Mutations in a minibinder designed against a ClpX-type ZB domain-containing protein

Target sequence: MKTNNEEGCGLCNATWGEYHRDIEGEDMFFCCNICADIFQNMVEEVKKRTGWNTIDRVELHGNYSSGRECTAYSGSNQFKYYFRTYGDGRMMKFEER

Starting design, an 87-residue minibinder: SRLQRKFIDIIKEAIKLRKNQAKGAKGKQRETFEEFVKLLESFLEKGLTPREAIRILKKALAKAKSQMAKELIKEEIQILEELIANN

Here is the predicted structure of the unmutated complex.
């Protein structure tokens, strides 16, 4: 999966760490397992709400504290949402925009 | 006081996240998380305002040796500056 975080961690763009995980068939870099878990949980929630089989790209803006405003893309379709998680990666809030 | 309550909540959330990250980290990364947690905990223990915390974080940023420490400190400064700007 592609993101606008091109320099580092797929979730937070941090450049430290060495964690990798397969997300939607692609090997993605994350700074830690917590960020990888959060990203994966977010992807699963988007798929659940949209019914999409695949997600090509996600754009994320924000941080862990205020939450993230996002747009997910699947082909020509898009889905705008906001999400925020607890410190362990569990979904606290997820709102369609 | 509303600003101060939001600040306390933000710092508590940061501590929770960085403690969980530290549990999964090793070596210098774990030490960096743990040192950052101690700094954040001191903000609560001393009853600091968000402006006082930002001043301390900026001093810590100037002295930080690792890129990881710099990135952690910068993110927290940004979050607290946004808090003040929105209140």

The site consists mostly of target loops, around T15 and W16, N63 to S65, and G87, together with I34 on a helix and R84 on a strand. The binder meets it with helices 1, 2 and 4. All structures and binding outcomes described here come from computation, and none from experiment. Each variant is built on and compared with the current lead, initially the starting design.

The first variant, Q21M, E75P and E82Q, is predicted to be harmful. On helix 1, M21 keeps contact with target C32 but loses I34. On helix 4, P75 gives up packing against target Y64, and Q82 loses a marginal contact with N63. Proline lacks a backbone NH and may also distort the helix.

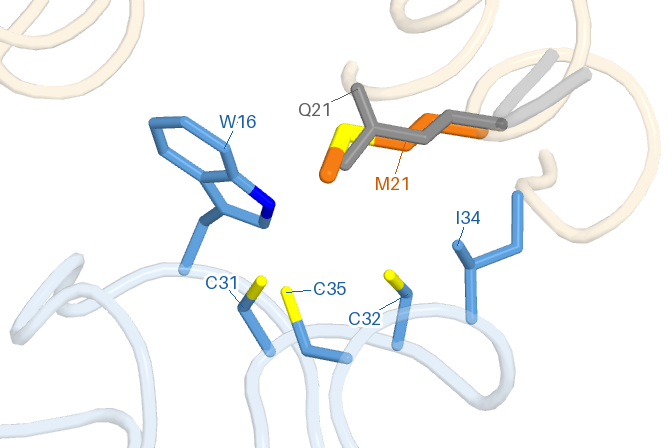
Q21M near target W16, C32 and I34, with the old side chain gray, the new one orange and target residues blue. The close-ups each come from a single predicted structure, whose polar contacts are dashed; the text follows the consensus of the predictions, so the two can differ.

For I10N, R18Y and M68V, the predicted effect is very harmful. Binder I10 and R18, on helix 1, only graze target S65 and Y64 in the lead, while M68 on helix 4 rests against W16. A shorter, branched valine may cover that ring less well, but the variant has no reliable pose in which to check this.

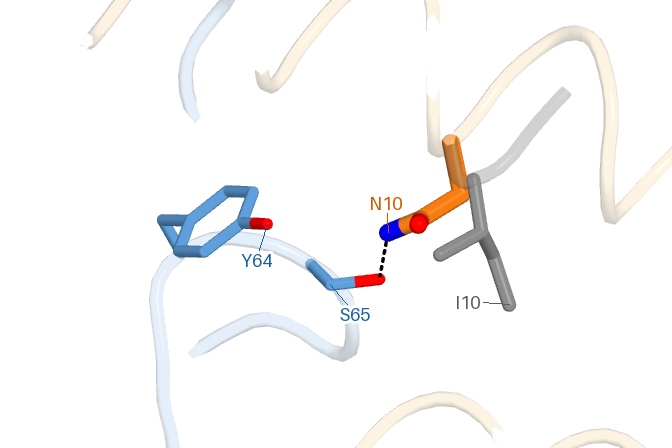
I10N beside target Y64 and S65.

E71A, E76D and I79L, all on helix 4, are predicted to be strongly harmful and leave the binding geometry uncertain. Alanine cannot make the side-chain hydrogen bonds that E71 forms with target T15. Aspartate may be too short to reach target Y64 as E76 does, and leucine reshapes the side chain lying against N63, Y64 and S65.

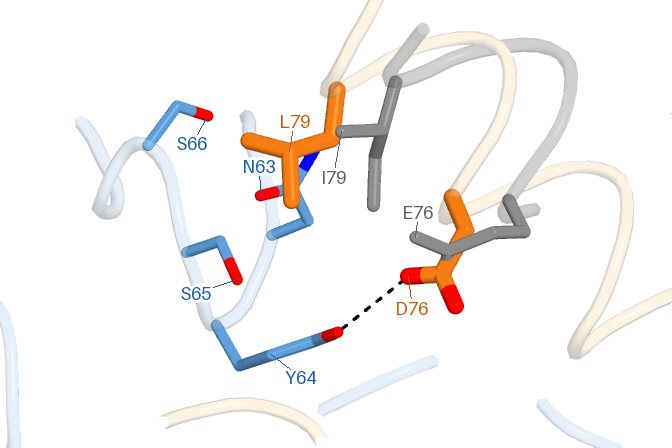
I79L and E76D near target N63, Y64 and S65.

Combining R18H, Q67E and E71D is predicted to do considerable harm. Binder positions 18 and 67 remain peripheral. D71 still packs against target W16 but loses the hydrogen bonds to T15 and its backbone. Since the charge at 71 is unchanged, shorter reach is a likely cause.

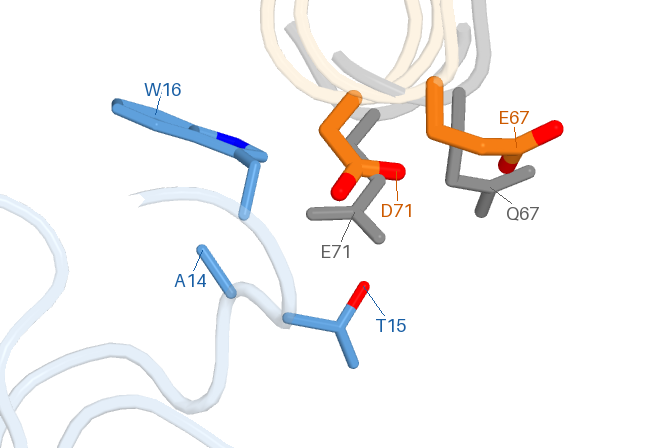
E71D and Q67E near target T15 and W16.

A14F, F33Y and I79V together are predicted to be very harmful. On helix 1, F14 touches target S65 as well as Y64, and on helix 2, Y33 trades packing on W16 for a hydrogen bond. V79 retains only S65. New contacts form with target Y19, I34 and Y64, but binder L17 leaves G87, and E75 and E76 both leave Y64. The added bulk at 14 or the lost bulk at 79 may disturb the fit around that tyrosine.

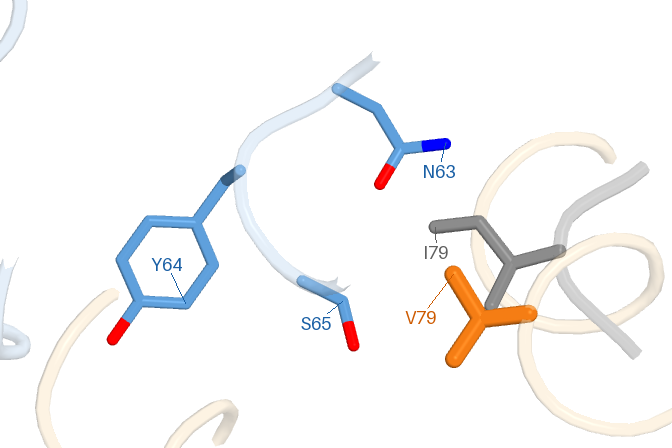
I79V beside target N63, Y64 and S65.

The pair F33L and M68Y is predicted to be severely harmful, and no dependable complex emerges. Both original side chains lie against target W16. Removing a ring on helix 2 while adding one on helix 4 plausibly spoils the surface that fits the tryptophan.

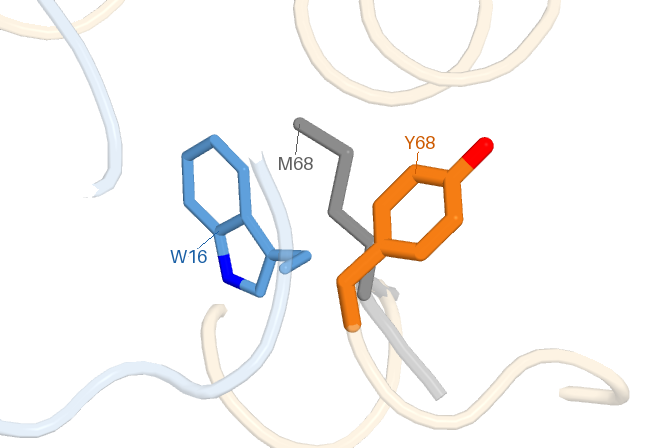
M68Y beside target W16.

E13K, N20R and E75K bring a large, harmful change in predicted binding, with the binder's placement unresolved. In the lead, binder E13 forms a salt bridge with target R84, N20 hydrogen-bonds to the G87 backbone, and E75 packs against Y64. All three become positively charged, and K13 would be expected to repel R84.

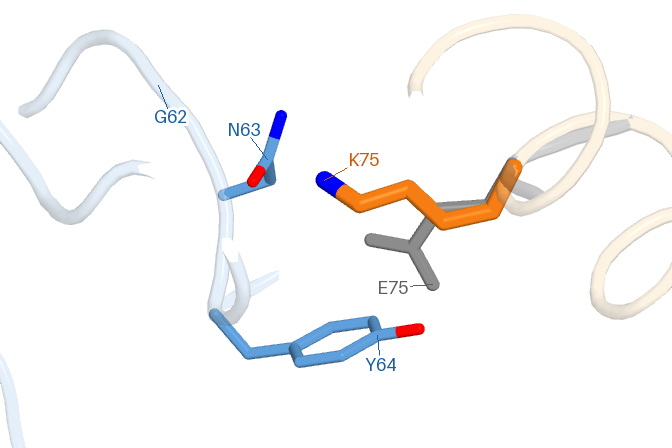
E75K near target G62, N63 and Y64, with the variant overlaid on the earlier design's pose.

The variant I10M, L17G and Q67E is predicted to be very harmful and cannot be placed with confidence. Binder positions 10 and 67 contribute little contact in the lead, whereas L17 sits against target Y64 and G87. Glycine removes that hydrophobic side chain and tends to destabilize helices, making it the likeliest cause.

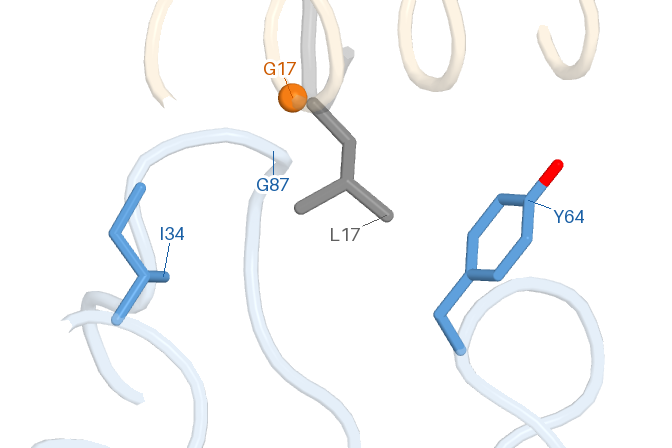
L17G near target I34, Y64 and G87.

With Q67T, M68V and E71Q, the predicted result is strongly harmful. T67 stays marginal at target T15, and V68 still meets W16. Q71 keeps its hydrogen bond to the T15 side chain and its packing on W16, but loses the backbone bond and packing at T15. Helix 1 even gains contacts with target G87 and I34. These modest shifts do not fully explain the drop, though adjacent β-branched residues may weaken helix 4.

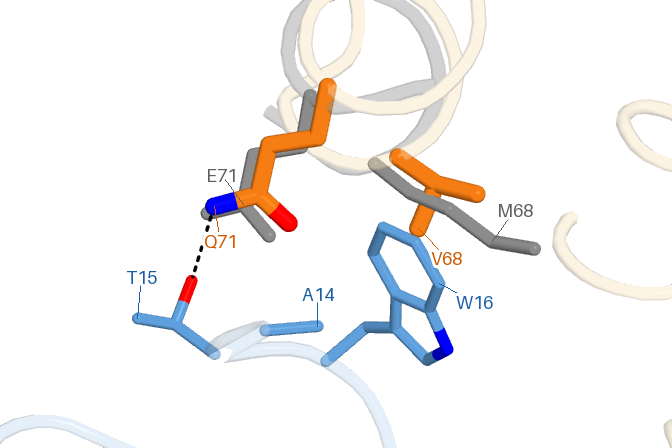
E71Q and M68V near target T15 and W16.

I10Q, L17F and E71Q are predicted to be helpful, and this variant becomes the current lead. Where I10 only brushed target S65, Q10 hydrogen-bonds to Y64 and S65. F17 presents a larger, aromatic surface to Y64 and G87. Q71 preserves hydrogen bonding to both the side chain and backbone of T15, suggesting that this position needs length and polarity more than charge. The individual contributions cannot be separated.

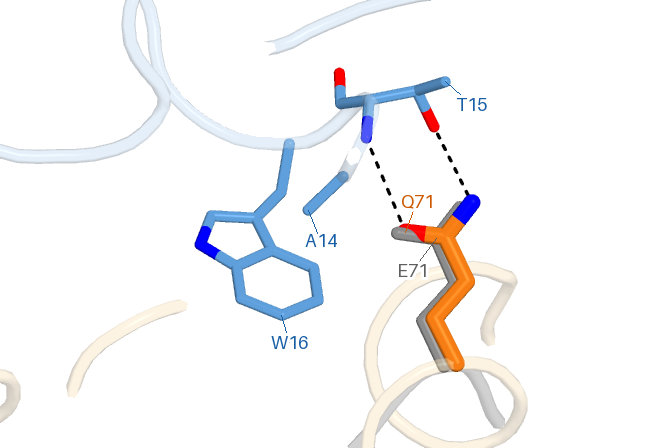
E71Q near target A14, T15 and W16.

Adding K16D, G24S and Q29M is predicted to be helpful, and all three carry into the new lead. Binder D16, like the lysine, hardly reaches target G87. S24 gives helix 1 a new hydrogen bond to target N33, and M29 on helix 2 turns a glancing contact with W16 and G17 into packing. Binder F17 now also meets I34, while N20 exchanges its G87 hydrogen bond for packing against G87 and D88. Broader coverage of the site may account for the gain.

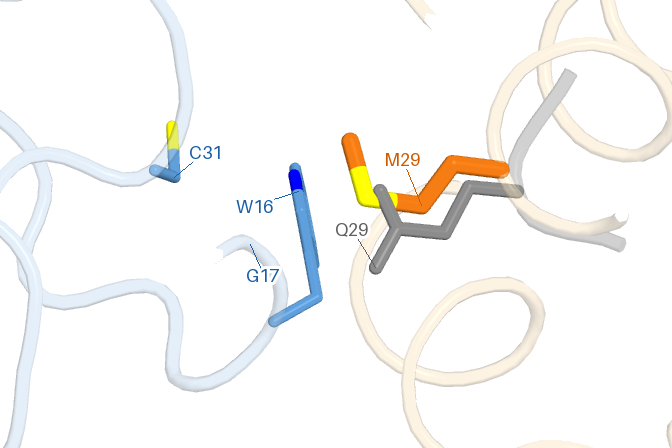
Q29M near target W16, G17 and C31.

E13D, E76M and I79V are predicted to be highly harmful. D13 keeps the salt bridge with target R84 but not the hydrogen bond that E13 makes to S65 in this lead. M76 loses the hydrogen bond to target Y64, and V79 again touches only S65. Binder Q10 and E75 also release Y64. Although F17 gains target I38, the weakened hold on the tyrosine probably outweighs it.

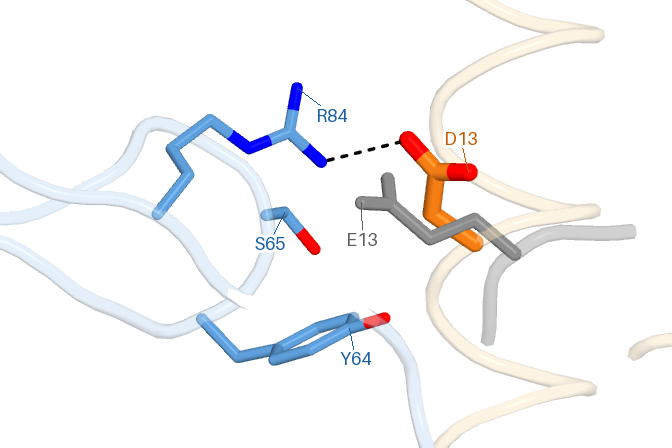
E13D near target Y64, S65 and R84.

Making F17M and reverting M29Q is predicted to be harmful. M17 keeps target Y64 but loses I34 and G87, and Q29 leaves W16 and only skims G17. The flexible methionine at 17 appears to span the site less well than a ring, though the reversion may contribute.

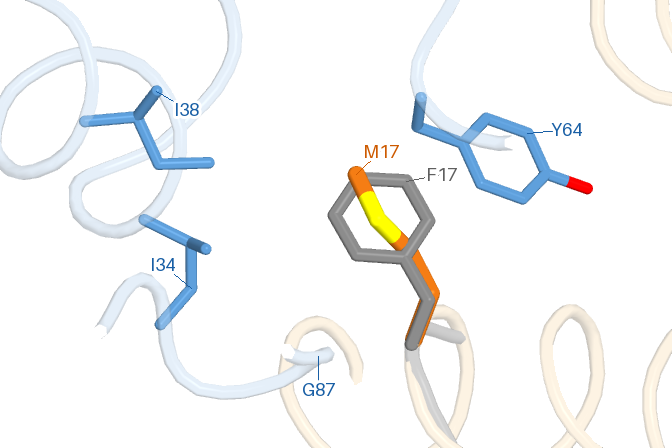
F17M near target I34, I38, Y64 and G87.

The set Q10R, Q67F and L72V is predicted to be very harmful and yields no trustworthy pose. It replaces the glutamine bonded to target Y64 and S65 with a longer, charged residue, puts a bulky ring near T15, and shortens a helix 4 side chain beside W16. Any of these could be responsible.

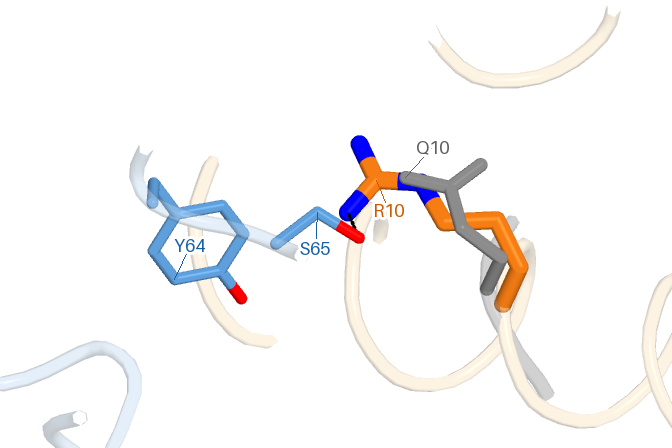
Q10R beside target Y64 and S65.

For N20K, Q21L and F33Y, the prediction is markedly harmful. K20 loses target D88 and keeps only slight contact with I34 and G87, while L21 retains I34 but loses C32. Y33 adds a hydrogen bond to its packing on W16. Binder E13 gains packing on Y64, but F17 leaves I34 and S24 loses its bond to N33, suggesting that this part of helix 1 sits less closely.

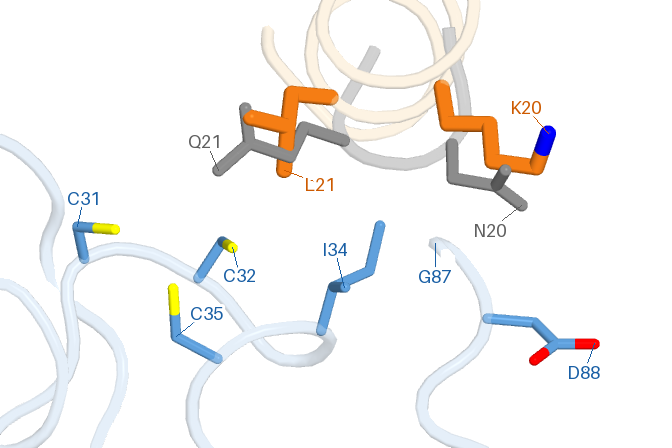
Q21L and N20K near target C32, I34, G87 and D88.

V37I with Q67N is predicted to be helpful, and both enter the current lead. Position 37 on helix 2 has no stable target contact before or after, so any effect is probably internal to the binder. N67 hydrogen-bonds to target T15, which the longer glutamine only grazed. That bond may explain the gain, which comes even though binder M29 stops packing against W16 and G17, and L72 against W16.

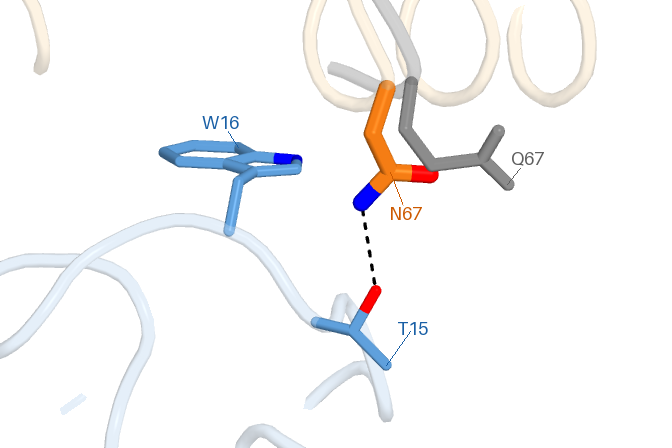
Q67N beside target T15 and W16.

E13Y, F17L and L72G are predicted to be strongly harmful. Y13 hydrogen-bonds to the backbone of target Y64 and T85 and packs against Y64 and R84, but forfeits the R84 salt bridge and the S65 contacts. L17 loses target I34. G72 gives up only a faint contact with W16, yet may destabilize helix 4. The new hydrogen bonds apparently do not compensate.

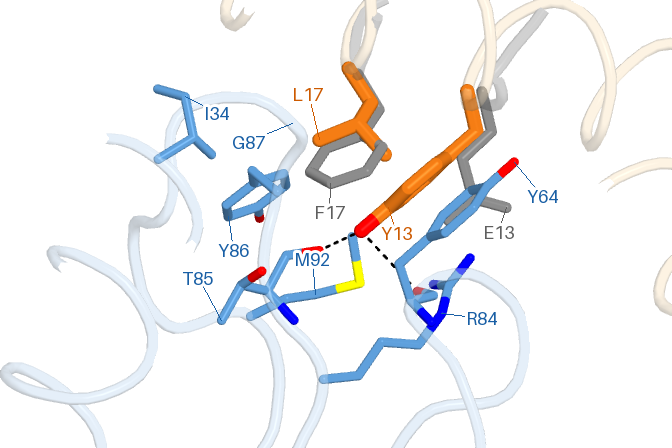
E13Y and F17L near target I34, Y64, R84 and T85.

The best design overall carries I10Q, K16D, L17F, G24S, Q29M, V37I, Q67N and E71Q. It is predicted to bind far better than the starting design, with a confidently modelled interface.

Final design: SRLQRKFIDQIKEAIDFRKNQAKSAKGKMRETFEEFIKLLESFLEKGLTPREAIRILKKALAKAKSNMAKQLIKEEIQILEELIANN

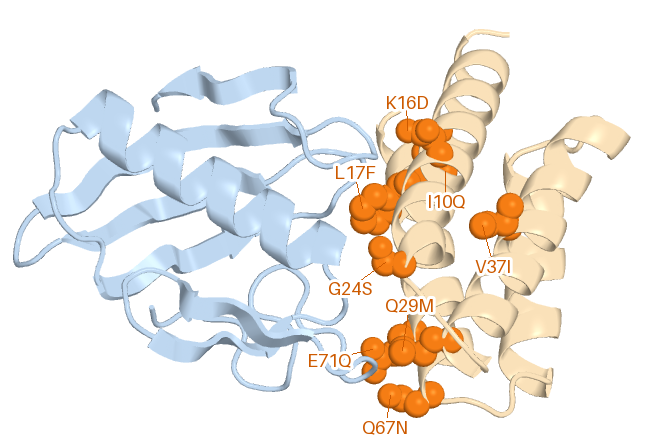
The final complex, with the target pale blue, the binder pale orange and side chains that differ from the start as orange spheres.

The predictions favor a binder that surrounds target Y64 and W16 with packing and adds polar contacts of the right reach. Because mutations were made in groups, the preference at each position is an inference. On helix 1, the favored residues are glutamine at 10 to bond with target Y64, glutamate at 13 for R84 and S65, and phenylalanine at 17 to span I34, Y64 and G87. Polar N20, Q21 and S24 continue along target D88, I34, C32 and N33. Binder F33 and M68 supply hydrophobic cover for W16, while asparagine at 67 and a long polar side chain at 71 hydrogen-bond to T15. Binder E75, E76 and I79 hold Y64 from helix 4.

The predictions disfavor variants that shorten binder positions 13, 68, 71 or 79, put positive charge at 10, 13 or 20, replace F33, or introduce glycine or proline into the interface helices. New contacts appear to offer little when they cost the existing hold on target Y64, T15 or R84.